Mutating a nanobody against the Gp77 phage protein

The target is the Gp77 phage protein from Bifidobacterium magnum.

Target sequence: MSTRDIIAERDNGCCVRCGKYCIGQTASIHHRKRRSQANKRERDQPQNLVLLCGTGTTGCHGWAHANVADAQTMGYLLHSWEDPAARPVYTKDGWKQPLEDGTYKTIN

Starting nanobody, numbered sequentially along the chain: QVQLVESGGGLVQAGGSLRLSCAASGFTSSDQIFHWYRQAPGKEREWVAAIYISDGDTHYADSVKGRFTISRDNAKNTVYLQMNSLKPEDTAVYYCNVLDLSGLRKPKQYWGQGTQVTVSA

In silico complex, binder last:
């Protein structure tokens, strides 16, 4: 099972931020920690990846890049020193921590 | 006002143990995640371990799994890092960090001052 398949199944084919159904639509597997800053192991781990609608300039994926401070606050972008395994993301369903096994821990 | 104070650092021989403490004050709920980070000279800061205050769930970096244990004492508002089987590569300034999620869309991050751990060969 590919990483893309794991993320699509975990996220029910929907944008993590807004809930828009993304199967067959313009959508992105978004890296929370930038590929240039992540080591090979963490880069493609489920903890680092979220399904977002749109492209790098449209939808919620575009929102994350256009609103870096808010995206960092809500966990859609991470600083180079942060670890995706210990930093939750603010989803449509509240704060969740993506886990290594391809599931979420719900926090509040 | 939130304050974090680390203690317990020092000099230890390889194979030895240390326990770091992070005493916290000023929090009003259990929606915190405590982290330990470390930074060695000339290297980027790296994450070490985390504990969720609400349920005690723990997570560790691969480099410390099996050797380090993060724990909490909620009565004292203190988080500990028990470091066993220490290696020279564990030498770093260790920082306590809290991610406070109680503000929902406006989480806050707090950092301690750091405590030095030096592991001699």
């Amino acid at each position: 099972m590919s990483t893309r398949d794991i993320i699509a199944e975990r996220d029910n084919g929907c944008c993590v931020r807004c809930g828009k159904y993304c199967i067959g639509q313009t959508a992105s597997i978004h890296h929370r920690k930038r590929r240039s800053q992540a080591n090979k192991r963490e880069r493609d781990q489920p903890q680092n990846l979220v399904l977002l609608c749109g492209t790098g300039t449209t939808g919620c994926h575009g929102w994350a890049h256009a609103n870096v401070a808010d995206a960092q606050t809500m966990g859609y972008l991470l600083h180079s020193w942060e670890d995706p395994a210990a930093r939750p993301v603010y989803t449509k369903d509240g704060w969740k921590q993506p886990l290594e096994d391809g599931t979420y821990k719900t926090i509040n | 006002q939130v304050q974090l104070v680390e203690s317990g650092g020092g000099l230890v021989q390889a194979g030895g143990s240390l326990r770091l403490s992070c005493a916290a004050s000023g929090f009003t709920s259990s929606d915190q995640i405590f982290h330990w980070y470390r930074q060695a000279p000339g290297k980027e800061r790296e994450w070490v371990a985390a504990i969720y205050i609400s349920d005690g769930d723990t997570h560790y970096a691969d480099s410390v799994k099996g050797r380090f244990t993060i724990s909490r004492d909620n009565a004292k508002n203190t988080v500990y890092l028990q470091m066993n089987s220490l290696k020279p590569e564990d030498t770093a300034v260790y920082y306590c960090n809290v991610l406070d999620l109680s503000g929902l869309r406006k989480p806050k991050q707090y950092w301690g001052q750091g405590t030095q751990v030096t592991v001699s060969a």

All structures and binding outcomes described here are computed predictions rather than measurements.

Trial 1 applies D31H+Y52D+P107H to the starting design, and computed binding goes down. Originally, binder Y52 in CDR2 hydrogen-bonds to target Q97 and lies against target K105 and I107. Binder P107 in CDR3 rests on target T73 and W95, while binder D31 in CDR1 only grazes target N108. The variant cannot be placed reliably on the target, and no single mutation can be blamed.

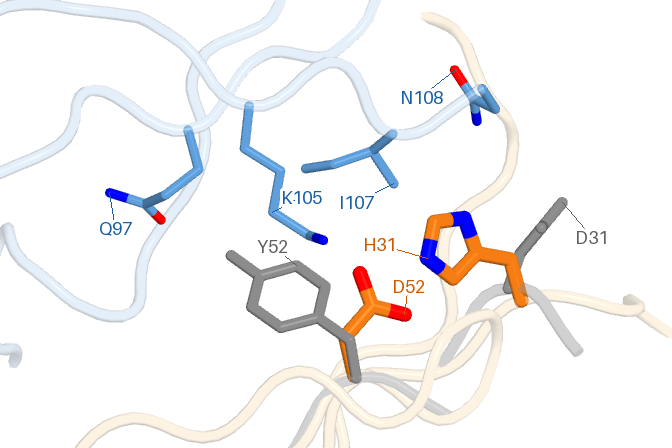
Y52D and D31H overlaid on the starting pose, with old side chains gray, new ones orange, and target Q97, K105, I107 and N108 blue. Each close-up shows one of several predicted models, with close polar atoms joined by dashes; the description keeps to bonds found in a majority of the models.

Trial 2, L104F+P107N, is predicted to be harmful. Binder L104 in CDR3 hydrogen-bonds to target W95 through its backbone, which phenylalanine could in principle also do. Replacing proline may loosen the loop, but there is no dependable pose to confirm this.

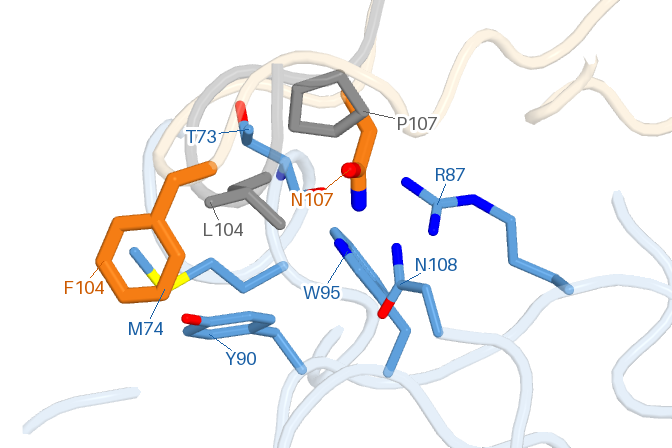
P107N and L104F overlaid on the starting pose, near target T73, Y90 and W95.

With D55I+L104M in trial 3, predicted affinity is lower. Binder D55 in CDR2 forms a salt bridge with target K105, which isoleucine cannot make. That loss is a plausible cause, although the binding mode is uncertain and the methionine may contribute.

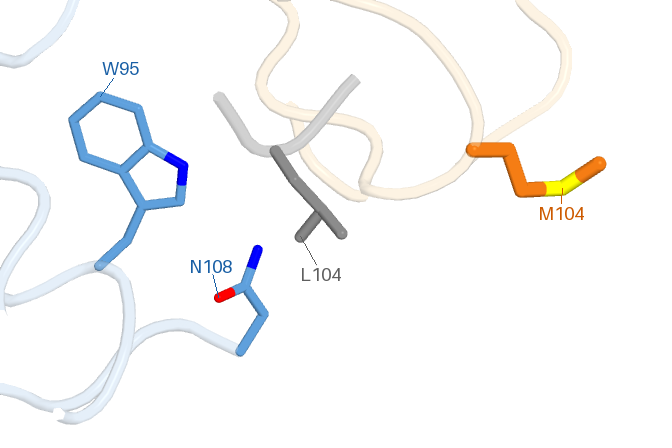
L104M overlaid on the starting pose, with target W95 and N108.

Trial 4 tests R105E alone, which is predicted to diminish binding. Binder R105 in CDR3 leans on target M74 and Y90, and the mutant finds no convincing position. Glutamate, shorter and negatively charged, probably suits this largely nonpolar patch less well. The starting design remains the current lead.

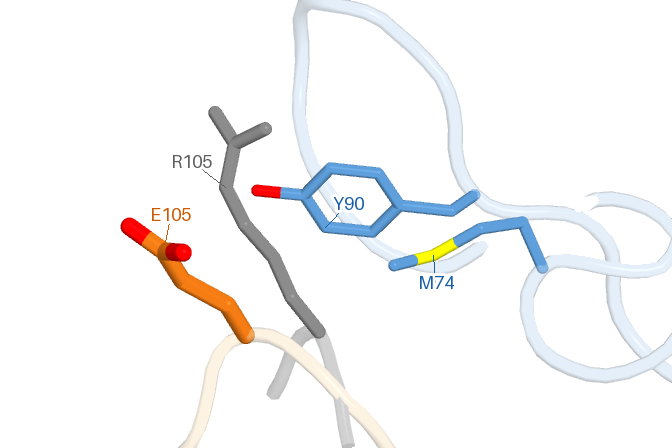
R105E beside target M74 and Y90.

In trial 5, the mutation is P107A, and the modelled interface improves. Alanine keeps the contact with target W95 and replaces proline's packing against target T73 with a backbone-to-backbone hydrogen bond. Unlike proline, alanine has a backbone NH to donate, which may explain the gain. Nearby in CDR3, binder L101 gains a backbone hydrogen bond to target W95, while binder L99 leaves target P88. This variant becomes the current lead.

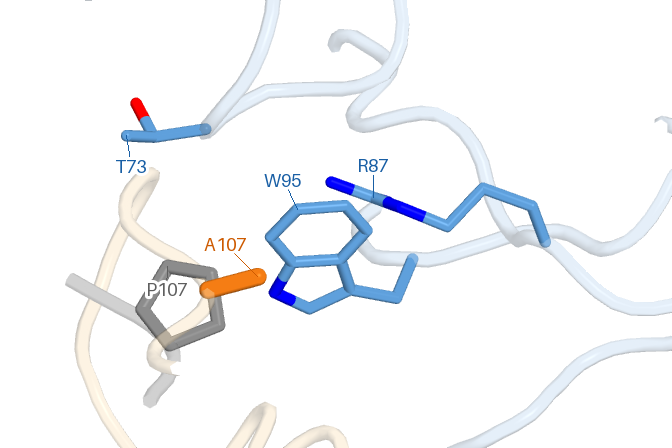
P107A with target T73, R87 and W95.

Trial 6 adds L101M+R105L+A107R, and computed binding goes down sharply. In the current lead, binder L101 sits among target P88, W95 and I107, binder R105 meets target Y90, and binder A107 lies against target W95. Arginine may be too bulky for the alanine's place, but without a trustworthy pose this is conjecture.

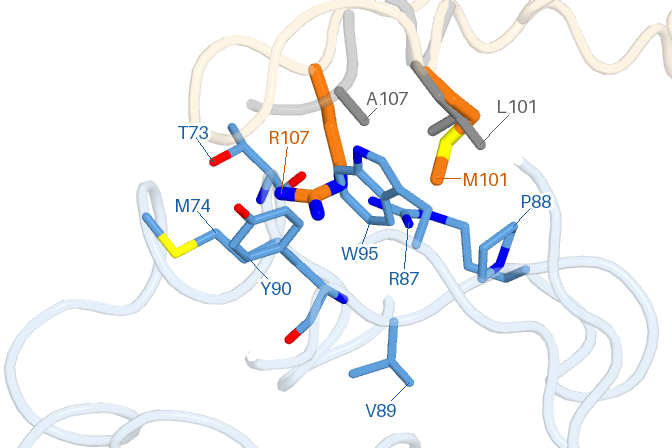
A107R and L101M overlaid on the earlier pose, near target T73, P88 and W95.

Trial 7, D31L+R105P, is predicted to boost binding. Where aspartate hardly reached the target, binder L31 now lies against target I107 and N108. Binder P105 touches target M74 as well as Y90, and the neighbouring binder K106 gains contact with target D70. Both mutations put nonpolar side chains beside nonpolar target residues, so either could be responsible. Both are carried forward.

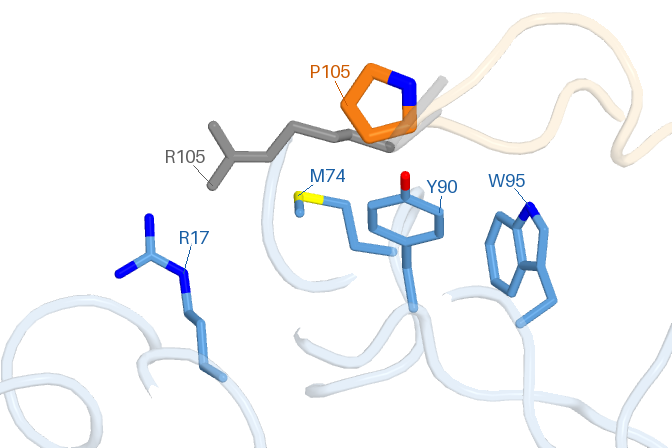
R105P with target M74, Y90 and W95.

Trial 8 introduces L99F+L104I+K106L, and the modelled interface deteriorates badly. In the current lead, binder L99 contacts target R87 and P88, binder L104 rests on target Y90, and binder K106 forms a salt bridge with target D70. Leucine cannot keep that charge pair, and the other mutations may disturb the packing. No reliable complex emerges to separate these effects.

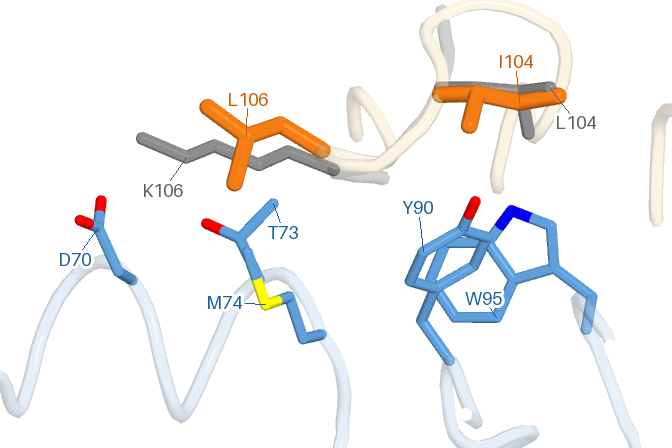
K106L and L104I near target D70, T73 and Y90.

For A107L in trial 9, predicted affinity is lower. Leucine preserves the backbone bond to target T73 and the contact with target W95, and it also reaches target R87. Elsewhere some packing is gained, but binder Y52 loses its hydrogen bond to target Q97, binder D62 its salt bridge to target R41, and binder L31 its contact with target I107. The larger side chain seems to shift the whole nanobody, so local gains can have distant costs. Alanine stays.

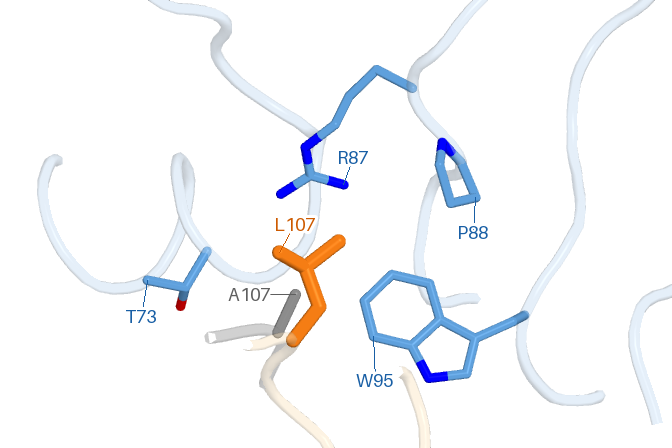
A107L among target T73, R87, P88 and W95.

Trial 10, Y52F+K106R, is predicted to be very harmful. Phenylalanine lacks the hydroxyl available to binder Y52 for bonding with target Q97, whereas arginine retains the positive charge facing target D70. Both changes are conservative, yet the variant has no dependable pose. The old contacts do not explain so large a drop.

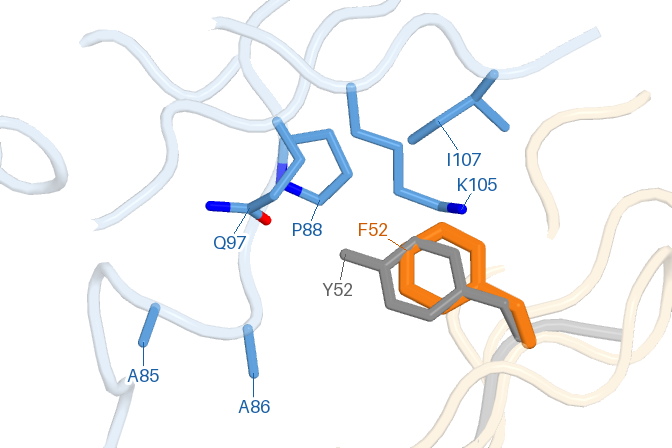
Y52F overlaid on the earlier pose, near target Q97, K105 and I107.

Trial 11 combines I33V+S54D+K106R, and computed binding goes up. Binder V33 in CDR1 touches target P88 as isoleucine did, and binder R106 maintains the salt bridge with target D70 and the contact with target T73. In CDR2, binder D54 hydrogen-bonds to the backbone of target N108, which serine only brushed. That bond is a plausible source of the gain, though it is not tested alone. All three mutations enter the current lead.

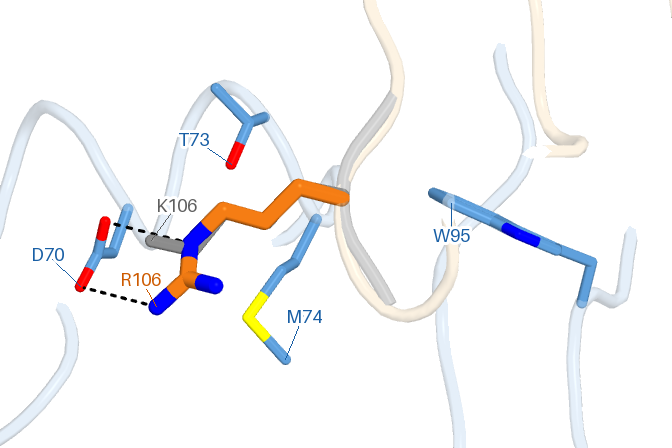
K106R with target D70, T73, M74 and W95.

In trial 12, Y52S+L99Q+R106K is predicted to diminish binding greatly. Serine removes the ring that covers target Q97, K105 and I107, and glutamine puts a polar group where leucine meets target R87. Lysine has already paired with target D70 in an earlier lead, so lost nonpolar packing is the likelier cause, although the variant's placement is unresolved.

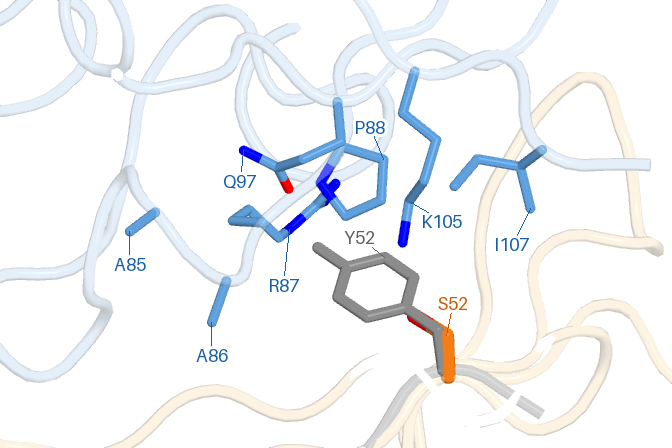
Y52S overlaid on the earlier pose, near target Q97, K105 and I107.

Trial 13 makes the single mutation L101G, and predicted affinity is far lower. Binder L101 fills a hydrophobic patch formed by target P88, W95 and I107, and its backbone bonds to that tryptophan. With glycine, no credible pose remains. Removing the side chain probably leaves the patch uncovered and makes CDR3 more flexible.

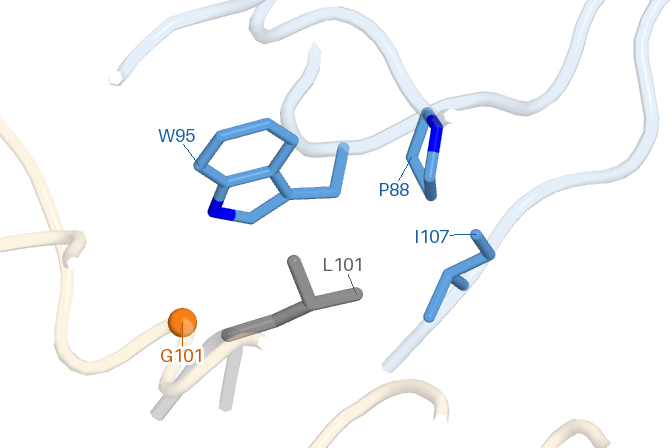
L101G with target P88, W95 and I107.

With V33F+D57V+R106V in trial 14, the modelled interface deteriorates severely. Valine can preserve neither the salt bridge from binder D57 in CDR2 to target K105 nor that from binder R106 to target D70. Phenylalanine may also crowd target P88, where binder V33 fits. Any of these could explain why the variant cannot be positioned with confidence.

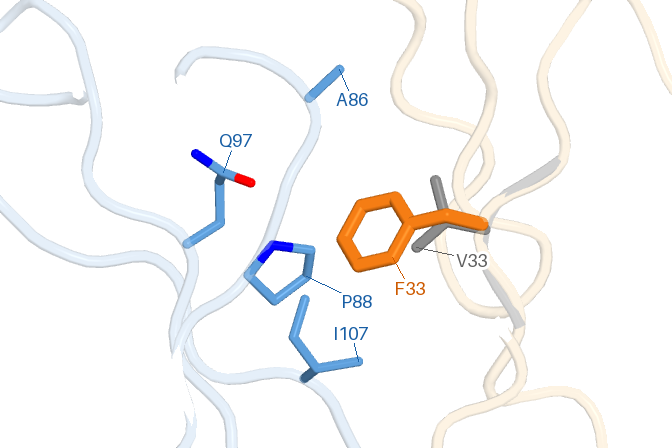
V33F overlaid on the earlier pose, near target A86, P88, Q97 and I107.

Trial 15 tests Y52F by itself, and it is predicted to be helpful. The hydrogen bond to target Q97 disappears, but the ring keeps its packing and adds target A86 and P88, while binder D54 gains contact with target I107. The ring therefore appears to matter more than the hydroxyl. This new current lead contains both mutations from trial 10 and differs from that variant only by I33V+S54D, which suggests that their effect depends on the surrounding residues.

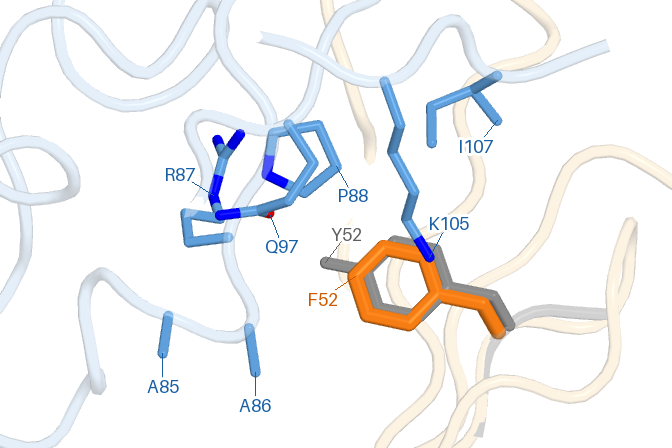
Y52F among target A86, P88, Q97, K105 and I107.

Trial 16, L104F, is predicted to be harmless, with computed binding about the same. Phenylalanine rests on target Y90 as leucine does and also reaches target W95. The extra contact brings no clear benefit, and the current lead keeps leucine.

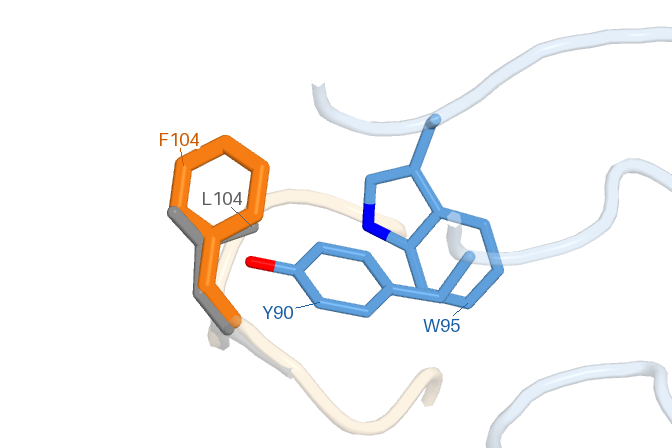
L104F beside target Y90 and W95.

After L99A in trial 17, computed binding goes down steeply. Binder L99 lies against target R87, whose long side chain offers nonpolar surface as well as charge. Alanine is probably too short to cover it or to support the loop, and the mutant has no well-defined binding mode.

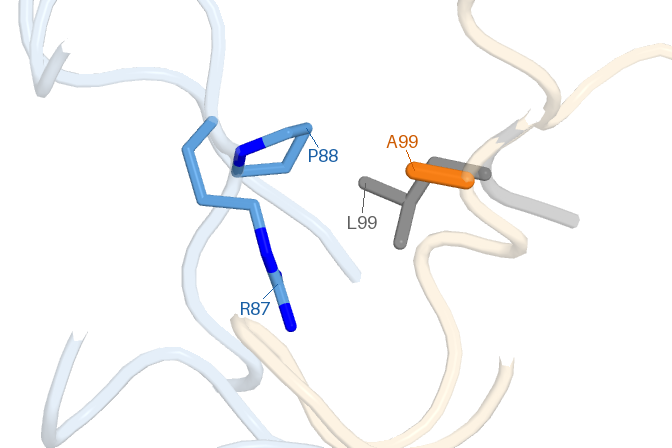
L99A overlaid on the earlier pose, with target R87 and P88.

Trial 18 pairs V33S+L101M, and predicted affinity is much lower. Binder M101 reproduces the contacts of leucine, but binder S33 no longer holds target P88. Although binder Q32 picks up target I107, binder L31 loses target I107 and N108, and binder H35 loses its hydrogen bond to the backbone of target A86. The losses cluster in CDR1, which points toward the serine without clearing the methionine.

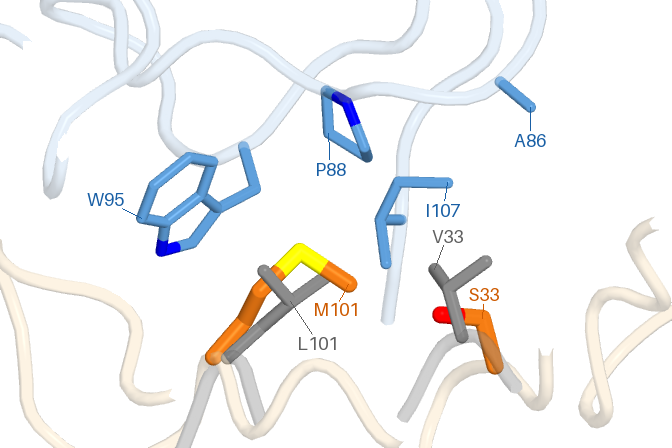
L101M and V33S with target A86, P88, W95 and I107.

In trial 19, H59R+G103N+Q109D is predicted to boost binding. Binder H59 in CDR2 scarcely reached target A85, whereas arginine hydrogen-bonds to its backbone and lies against both it and target A86. In CDR3, binder position 103 makes no lasting contact before or after, and binder D109 trades glutamine's hydrogen bond to target E82 for a close approach of like charges. Binder R59 also sits near the positive target K105, and binder F52 loses target A86 and P88. The arginine's new contacts may outweigh these costs, but its share is not isolated. All three mutations are kept.

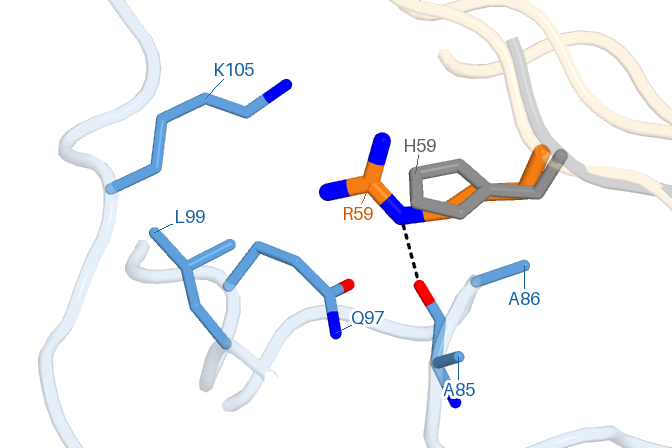
H59R with target A85, A86, Q97 and K105.

The design from trial 19 is the best overall, with predicted affinity far higher than at the start and a confidently modelled interface. It carries D31L+I33V+Y52F+S54D+H59R+G103N+R105P+K106R+P107A+Q109D.

Final sequence: QVQLVESGGGLVQAGGSLRLSCAASGFTSSLQVFHWYRQAPGKEREWVAAIFIDDGDTRYADSVKGRFTISRDNAKNTVYLQMNSLKPEDTAVYYCNVLDLSNLPRAKDYWGQGTQVTVSA

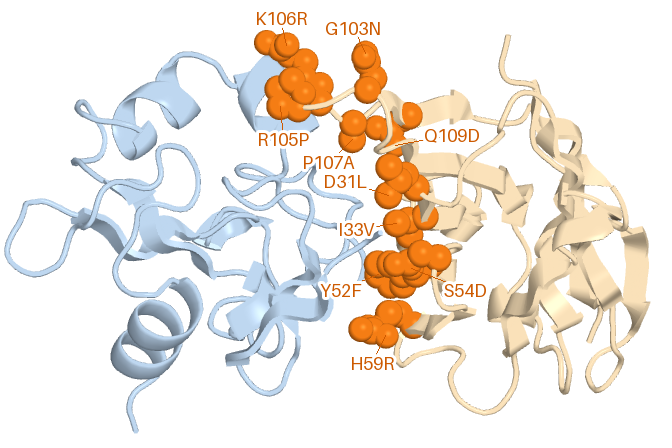
The whole final complex, with the target pale blue, the binder pale orange and side chains that differ from the start as orange spheres.

Against this target, the predictions favor a nonpolar centre: binder L101 on target P88, W95 and I107, binder L99 on target R87, and valine or isoleucine at binder position 33 on target P88. They also favor an aromatic ring at binder position 52, and a small residue at binder position 107 whose backbone can bond to target T73. Binder L31 and P105, introduced together, extend the packing. Beneath the loops, the untested framework residues Y37 and R45 of the binder cover target W81, and binder W47 covers target D83 and A86.

Around that centre, the favored designs pair binder D55 and D57 with target K105, binder D62 with target R41, and a positive residue at binder position 106 with target D70. Binder H35, D54 and R59 hydrogen-bond to the target backbone. In the binder, single mutations argue against shrinking L99 or L101, placing glutamate at 105, or using proline or leucine at 107. Less directly, combined mutations argue against small polar residues at 33 or 52, a bulky ring at 33, and nonpolar replacements for the salt-bridging side chains.